The binder covers a helical surface on ATP synthase subunit delta from an Acidobacteriota bacterium. The middle of this surface is largely nonpolar, with arginines and acidic side chains around it.

The target sequence, possibly one domain of the protein: MTSAVTRRYARALADVALEERRADQVLGELQTVRQLLIDYPQLFEALTNPALPFARKRTILEAVAPRIPVSHTTLNFLLVLLRAARLGQFEQVLEAYQMALDESRGVVRGTVSSAKSLDQLTQARLESMLTDRTGKTVSLSYVEDSSLIGGVKVQLGSTIFDGSIRAQLKQIKEQLKAE

The starting design, a 94-residue minibinder: GNELPFLFEPEVRMAIFFLKAIFRDLPEYRDEFLDELEEFFEEVEEEGLSLKEFLEKLKKRIEKFFEKYPGELEEPKKEFEEMMEVFLEKIEEQ

The predicted pose of the binder on its target:
Amino acid sequence: MTSAVTRRYARALADVALEERRADQVLGELQTVRQLLIDYPQLFEALTNPALPFARKRTILEAVAPRIPVSHTTLNFLLVLLRAARLGQFEQVLEAYQMALDESRGVVRGTVSSAKSLDQLTQARLESMLTDRTGKTVSLSYVEDSSLIGGVKVQLGSTIFDGSIRAQLKQIKEQLKAE
Amino acid sequence: GNELPFLFEPEVRMAIFFLKAIFRDLPEYRDEFLDELEEFFEEVEEEGLSLKEFLEKLKKRIEKFFEKYPGELEEPKKEFEEMMEVFLEKIEEQ
Repeated sequence: MTSAVTRRYARALADVALEERRADQVLGELQTVRQLLIDYPQLFEALTNPALPFARKRTILEAVAPRIPVSHTTLNFLLVLLRAARLGQFEQVLEAYQMALDESRGVVRGTVSSAKSLDQLTQARLESMLTDRTGKTVSLSYVEDSSLIGGVKVQLGSTIFDGSIRAQLKQIKEQLKAE
Repeated sequence: GNELPFLFEPEVRMAIFFLKAIFRDLPEYRDEFLDELEEFFEEVEEEGLSLKEFLEKLKKRIEKFFEKYPGELEEPKKEFEEMMEVFLEKIEEQ
């Protein structure tokens, strides 16, 4: 999935940003950069073009940076990615940064997919169970997926659980014990 | 002495945290690396270096350390060199 070097760049950025008490600001800046690259495919093509020398790509990026805008910390990070030819993997970079923050903050992030929306009581029970079992703050997003014939799919980190909510909670519990 | 050159400069901070991330992944080299880094800081403390000179010397010292272990530290060495090249080029334009 995400390469070791991308995880290291993201961890370094997260540590700097946390020490500066700017971790959420930097996250927002990276999300804005992501959207900019989606909205302006010519910019993305120029910054990822192997035929352009780094100096040209750097000039382009530095011309755009004030319009985003980005902090010095974020700009330095983007220049490092650009030099390493990793800007084309920006979605993976953003994911790695979020994961580094989650690790530092004791957060476990997951997605709950269901054919029909879960009521608030069921959501609260699921979140409470996962919080109790992990000893960490659990952040869940809830998605309706009408292609599910029934039941619930829970993804917690890279682990996918499918089945009834009760069976899913039992499986998550057993996997956490095995580790 | 009393001067830790440029520890608050954004480029130095990112470089130091990147090195910490490398040795979080490779803990068997961490103590030897920290000894090397401490020795480097002691050597440059009184030299009155510019930011550029400091980063150049840091890059050289860390490259020398990585070269002791070319099998395991070759990839981290390349990663660190790419980062330092960006920072040195940026500083030279200023």

Binder helix 1 lies along the target from Arg8 to Glu20, while binder helix 4 reaches target residues including Arg58, Asn76, Val80 and Arg83. Every structure and binding effect here is a computer prediction, not a measurement. Each round edits the reference, meaning the best binder so far, and is compared with it.

## Round 1

Problem: What do Lys90 to Gln and Glu93 to Lys, both in helix 4, do?

Solution: Computed binding goes up, and both edits enter the reference. Gln90 keeps the hydrogen bond to target Asn76, adds one to Arg58 and rests against Leu79. Position 93 trades a salt bridge with target Arg58 for one with Glu62, and still has a like charge nearby. Binder Glu89 now pairs with target Arg58, and binder Glu11 bonds to target Asn76. This richer polar network may explain the gain.

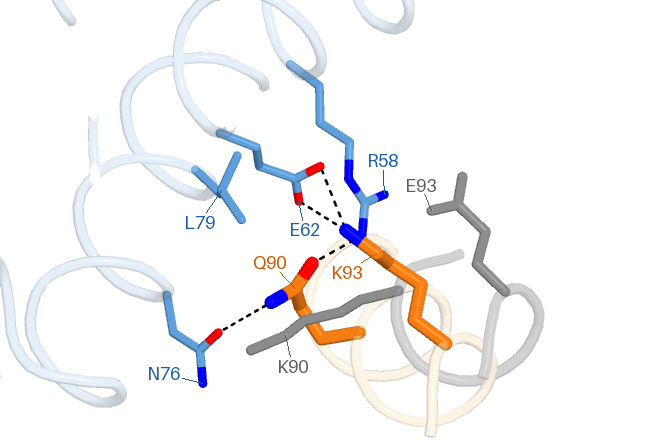
Lys90 to Gln and Glu93 to Lys, old side chains gray and new ones orange, with target Arg58, Glu62, Asn76 and Leu79 in blue. Dashes in these pictures mark polar contacts in a single prediction; the description keeps to bonds found in a majority of the models.

## Round 2

Problem: How do Arg13 to Tyr and Met14 to Phe in helix 1 fare with Glu89 to Tyr in helix 4?

Solution: Computed binding goes down sharply. The edits remove salt bridges to target Glu19 and Arg58 and put a rigid ring where methionine meets target Leu13 and Val16. The variant cannot be placed reliably, so its contacts are unknown.

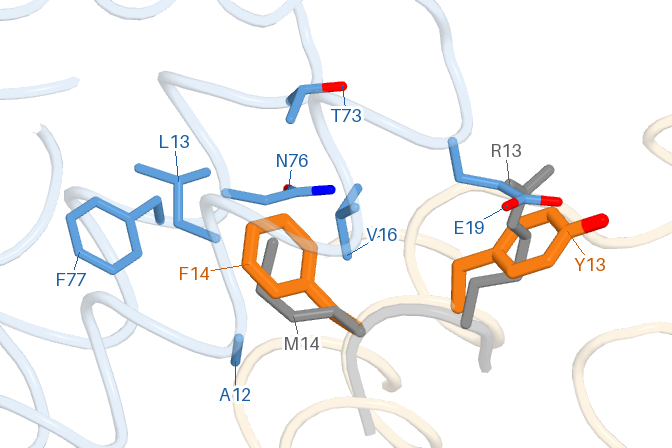
Met14 to Phe and Arg13 to Tyr, with target Leu13, Val16 and Glu19.

## Round 3

Problem: What if Arg13 to Tyr comes with Lys93 to Ser instead?

Solution: Again computed binding goes far down, with no dependable placement. Neutral side chains cannot keep the salt bridges to target Glu19 and Glu62, and either loss could matter.

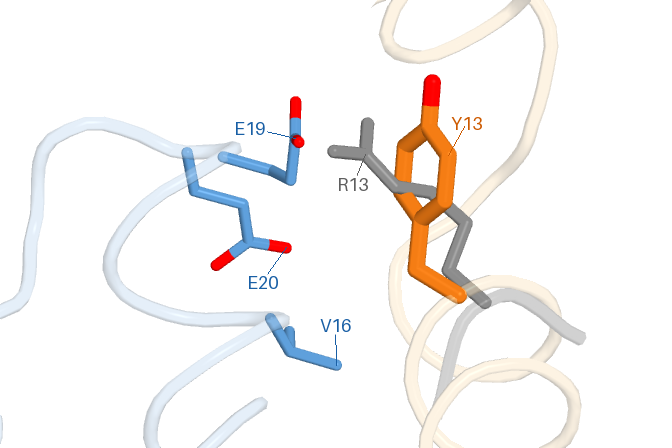
Arg13 to Tyr beside target Val16, Glu19 and Glu20.

## Round 4

Problem: What follows from Phe17 to Leu in helix 1 and Pro76 to Asn in helix 4?

Solution: Computed binding drops steeply, leaving the complex uncertain. Binder Phe17 covers target Ala12, Asp15, Val16 and Glu19, whereas binder Pro76 only grazes target Arg8. Branched leucine may fit that stretch less well than a flat ring, though losing proline could also alter the backbone.

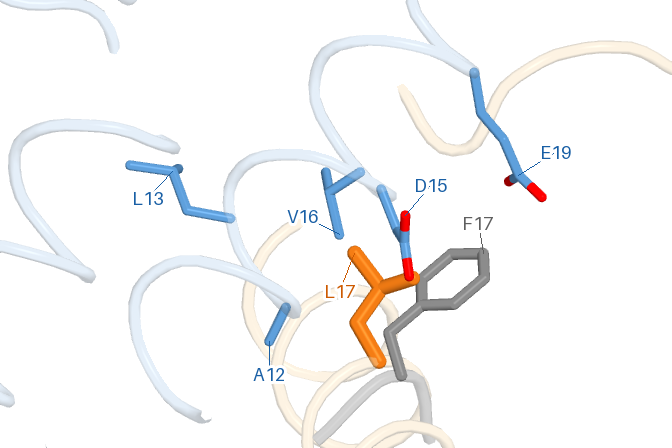
Phe17 to Leu, overlaid on the reference pose, with target Ala12, Asp15, Val16 and Glu19.

## Round 5

Problem: How does the binder respond to Arg13 to Asn plus Glu82 to Phe in helix 4?

Solution: Computed binding goes down a long way, and no clear arrangement emerges. Short, neutral asparagine gives up the salt bridge to target Glu19. Phenylalanine removes an acid beside target Arg83 and Ala84, so charge matching may suffer at both sites.

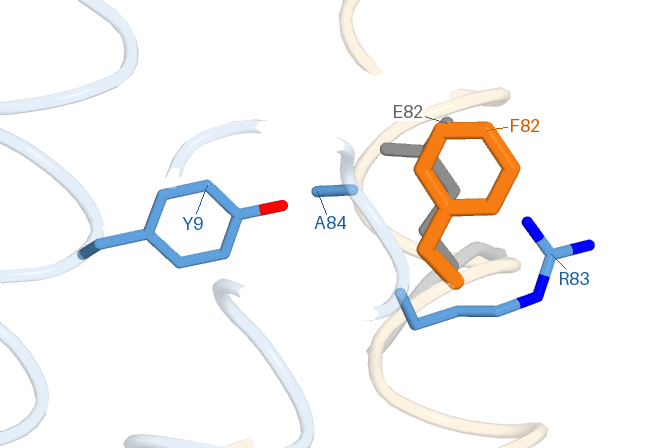
Glu82 to Phe near target Tyr9, Arg83 and Ala84.

## Round 6

Problem: What is the effect of the loop edits Phe8 to Gly and Glu9 to Ser?

Solution: Computed binding holds about level, and the reference stays. Neither position touches the target steadily, before or after. Binder Glu85 loses its packing against target Arg83 at no apparent cost.

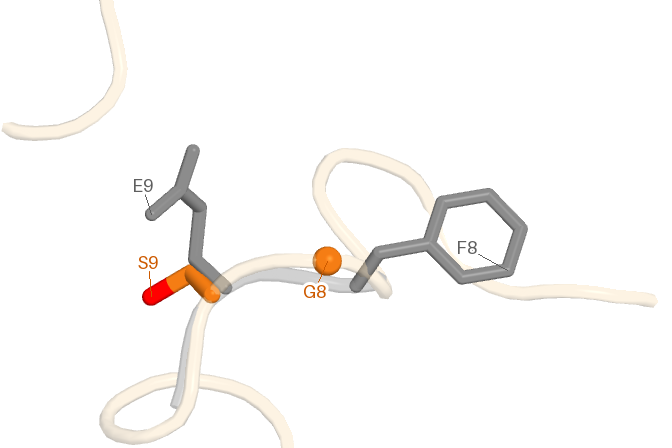
Phe8 to Gly and Glu9 to Ser, with no target residue near enough to draw.

## Round 7

Problem: What do Glu79 to Lys and Lys93 to Ile do in helix 4?

Solution: They send computed binding far down, with no trustworthy placement. Binder Glu79 lies against target Val5 and pairs with target Arg8, so lysine there probably turns attraction into repulsion. Isoleucine also forfeits the bridge to target Glu62.

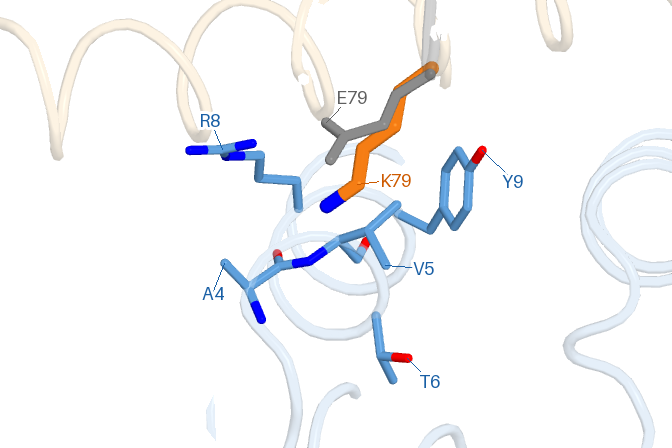
Glu79 to Lys, overlaid on the reference pose, with target Val5, Arg8 and Tyr9.

## Round 8

Problem: How do Arg13 to Lys and Phe17 to His fare with the loop edit Leu26 to Phe?

Solution: Computed binding goes up, and all three edits join the reference. Lys13 stays positive, bridging to target Glu20 instead of Glu19. His17 still covers target Ala12, Asp15 and Val16, and its polar ring hydrogen-bonds to Glu19. Phe26 brushes target Arg8, where leucine has no steady contact. Binder Met14 and Ile22 gain packing against target Ala12 and Arg8, respectively. Keeping charge and ring shape while adding a hydrogen bond plausibly helps, but no edit can be credited alone.

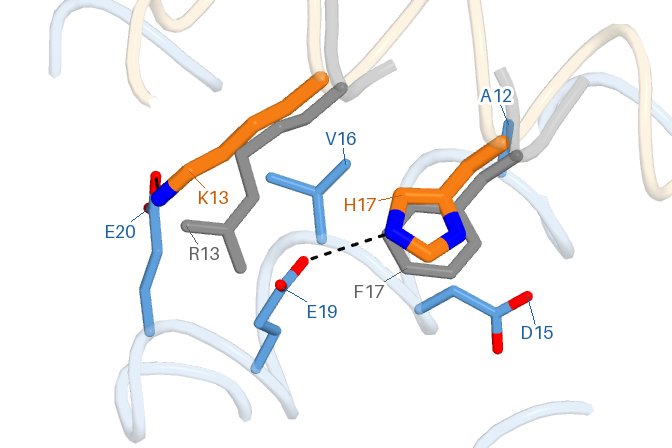
Phe17 to His and Arg13 to Lys, with target Ala12, Asp15, Val16, Glu19 and Glu20.

## Round 9

Problem: What comes of Tyr69 to His in a loop and Phe87 to Leu in helix 4?

Solution: Computed binding is essentially unchanged, so neither edit is kept. Position 69 stays off the interface. The smaller Leu87 retains target Asn76 but loses Val80. Binder Met14 also loses some packing, while binder Lys13 and Glu79 gain some, perhaps compensating.

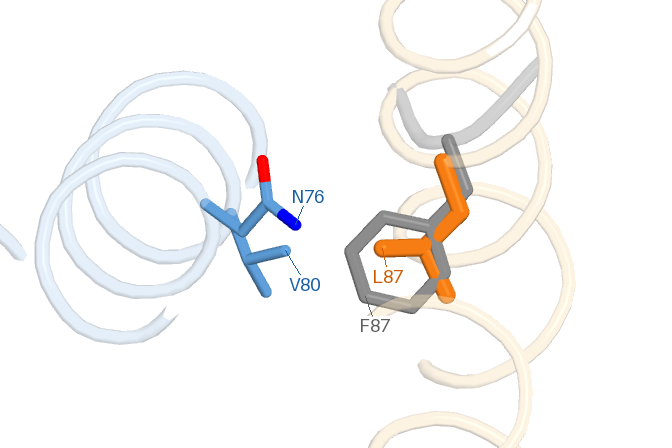
Phe87 to Leu beside target Asn76 and Val80.

## Round 10

Problem: What happens when the loop edits Pro5 to Ala and Phe6 to Gly accompany Met14 to Leu?

Solution: Computed binding goes down heavily. Leu14 keeps target Ala12 and Val16 and exchanges Leu13 for Phe77, while neither loop position has a steady contact before or after. These modest changes do not explain the drop.

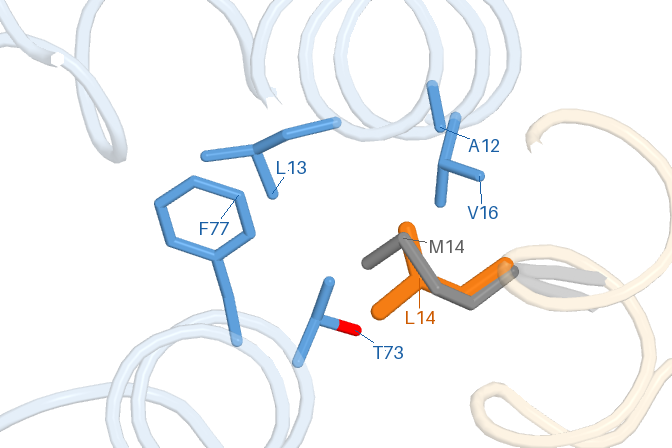
Met14 to Leu among target Ala12, Leu13, Val16 and Phe77.

## Round 11

Problem: How do Met14 to Phe in helix 1 and Met83 to Phe in helix 4 fare together?

Solution: The result is a large fall in computed binding. Phe14 keeps methionine's partners and adds target Thr73 and Phe77, and Phe83 still meets target Tyr9 and Val80. However, binder Pro10 leaves target His72, and binder Glu11 loses its hydrogen bonds to target His72 and Asn76. The added bulk may push the start of helix 1 away.

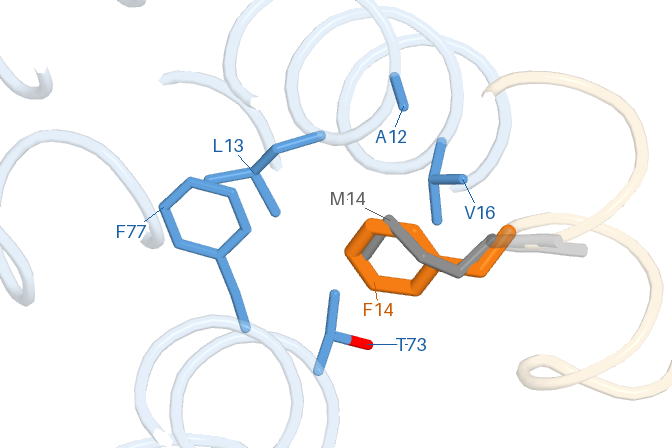
Met14 to Phe among target Ala12, Leu13, Val16, Thr73 and Phe77.

## Round 12

Problem: What if Phe6 to Gly is paired with Phe87 to Leu?

Solution: Computed binding goes far down. Position 87 lets go of target Asn76 and Val80, and binder Met14 of target Ala12 and Leu13. Since round 9 tolerates Leu87, suspicion falls on Gly6, shared with round 10. That position has no steady target contact, so any effect is probably indirect, perhaps through the binder's fold.

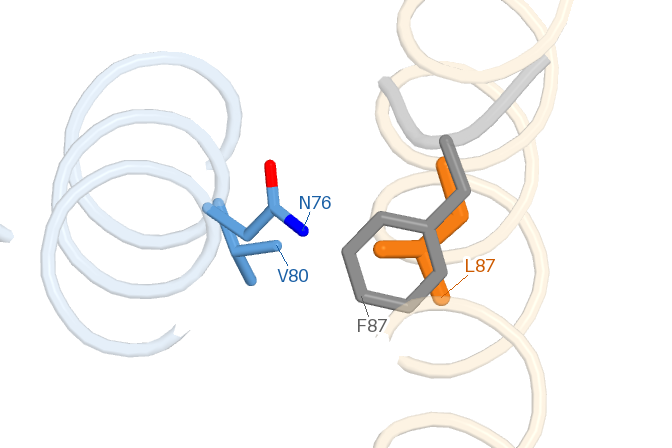
Phe87 to Leu with target Asn76 and Val80.

## Round 13

Problem: What do Met14 to Leu, Phe87 to Leu and, early in helix 4, Pro70 to Glu do?

Solution: Computed binding stays about the same, and the reference stands. Leu14 touches target Ala12 and Asn76 but leaves Leu13 and Val16, while Leu87 keeps only target Asn76. Position 70 remains off the interface. Both leucines are tolerated here, which strengthens the case against Gly6.

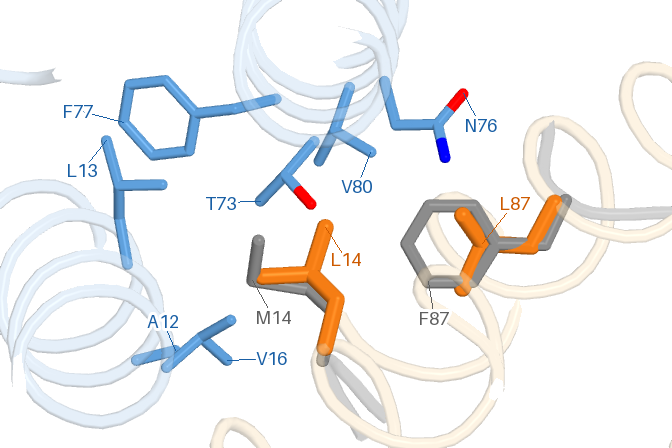
Met14 to Leu and Phe87 to Leu, with target Ala12, Leu13, Val16, Asn76 and Val80.

## Round 14

Problem: What follows from His17 to Lys, Gln90 to Glu and Lys93 to Glu?

Solution: Computed binding goes down sharply, and the binder shifts on the target. Lys17 forms a salt bridge to target Glu19. Both new glutamates pair with target Arg58 but also sit near target Glu62, and position 90 loses its hydrogen bond to target Asn76. Crowded negative charge or the missing ring at 17 may outweigh the new bridges.

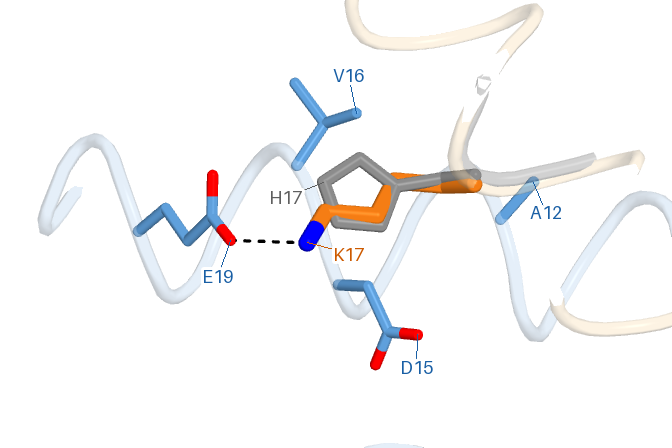
His17 to Lys beside target Ala12, Asp15, Val16 and Glu19.

## Round 15

Problem: How do Lys13 to Glu and Ile22 to Tyr in helix 1 fare with Gln90 to Met?

Solution: Computed binding plunges, and the binder's position becomes uncertain. Glu13 puts an acid where lysine pairs with target Glu20, Tyr22 adds bulk by target Arg8, and Met90 cannot replace glutamine's hydrogen bonds to target Arg58 and Asn76. Any of these could be responsible.

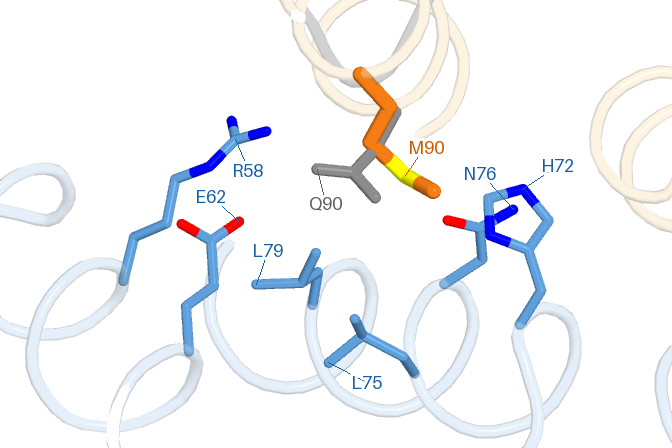
Gln90 to Met, overlaid on the reference pose, with target Arg58, Asn76 and Leu79.

## Round 16

Problem: What is the effect of Met83 to Asn and Val86 to Tyr in helix 4?

Solution: Computed binding goes down greatly, with no reliable complex. In the reference, Met83 nestles against target Tyr9 and Val80, and Val86 against target Leu79, Val80 and Arg83. Asparagine may be too polar for this patch, or tyrosine too large.

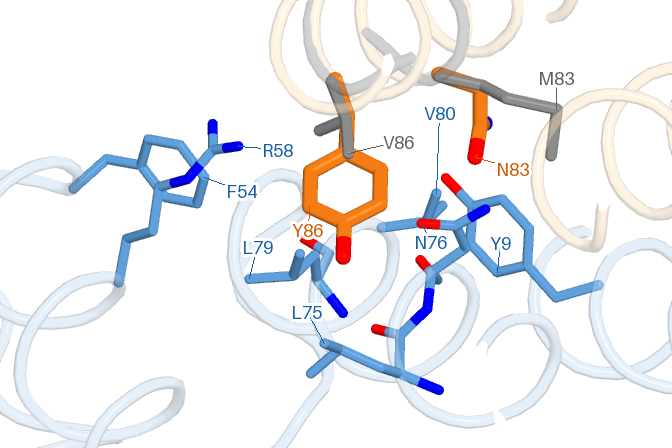
Val86 to Tyr and Met83 to Asn, overlaid on the reference pose, with target Tyr9, Leu79 and Val80.

## Round 17

Problem: What comes of Ile22 to Trp with Glu79 to Ile?

Solution: Computed binding falls far, and the placement is unresolved. Both original side chains meet target Arg8. Tryptophan may crowd it, and isoleucine removes the salt bridge to it, as lysine does in round 7.

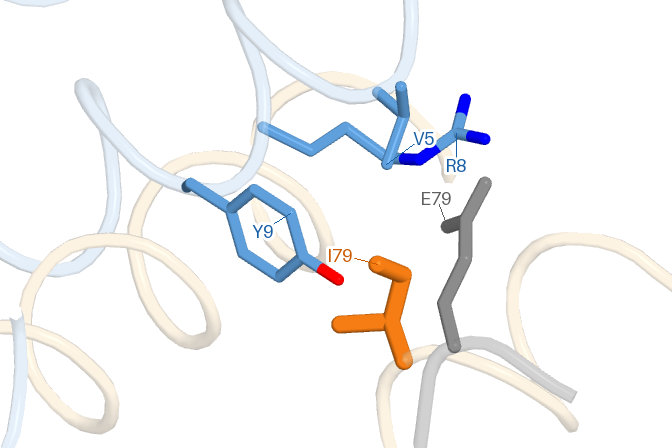
Glu79 to Ile, overlaid on the reference pose, with target Val5, Arg8 and Tyr9.

## Round 18

Problem: How does the binder respond to His17 to Arg and Gln90 to Lys?

Solution: Computed binding goes down steeply, without a dependable arrangement. Arginine replaces the compact ring bonded to target Glu19 with a long, flexible chain. Lysine puts positive charge where glutamine bonds to target Arg58, which may cause repulsion, especially with binder Lys93 nearby.

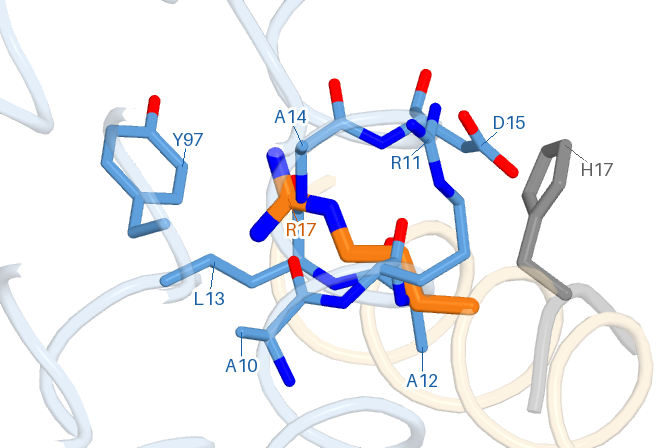
His17 to Arg, overlaid on the reference pose, with target Arg11, Ala12 and Asp15.

## What the predictions favor

The best design is the reference from round 8, with computed binding far above the start. It carries Arg13 to Lys, Phe17 to His, Leu26 to Phe, Lys90 to Gln and Glu93 to Lys.

Its sequence: GNELPFLFEPEVKMAIHFLKAIFRDFPEYRDEFLDELEEFFEEVEEEGLSLKEFLEKLKKRIEKFFEKYPGELEEPKKEFEEMMEVFLEQIEKQ

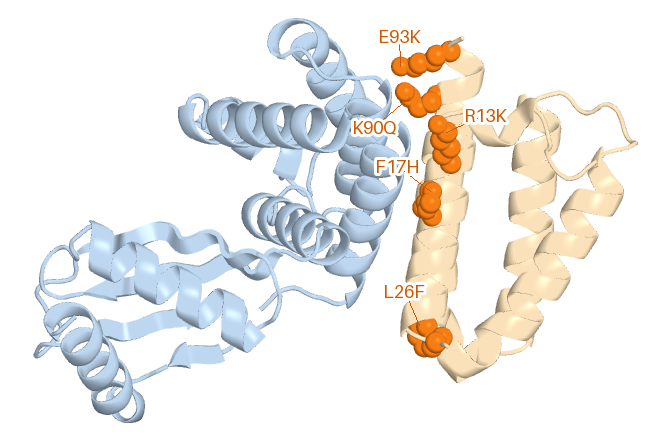
The final complex, with the target pale blue, the binder pale orange and side chains that differ from the start as orange spheres.

Because edits always come in groups, preferences at single positions are inferences. On helix 1, the predictions favor a positive residue at 13 facing target Glu19 and Glu20, a flexible nonpolar one at 14, and a ring at 17, where histidine also offers a hydrogen bond. Binder Phe18, Ala21 and Asp25 gather around target Arg8 but remain untested.

On helix 4, they favor an acid at 79 for target Arg8, and moderately sized nonpolar residues at 83 and 86 over target Val80. Position 87 takes phenylalanine or, in some combinations, leucine. Neutral, hydrogen-bonding Gln90 together with Lys93 suits the mixed polarity of target Arg58, Glu62 and Asn76.

The predictions disfavor combinations that remove or reverse the charge at binder position 13 or 79, lose the ring at 17, add aromatic bulk at 14, 22, 83 or 86, or put glycine at 6, even though that position lies outside the interface.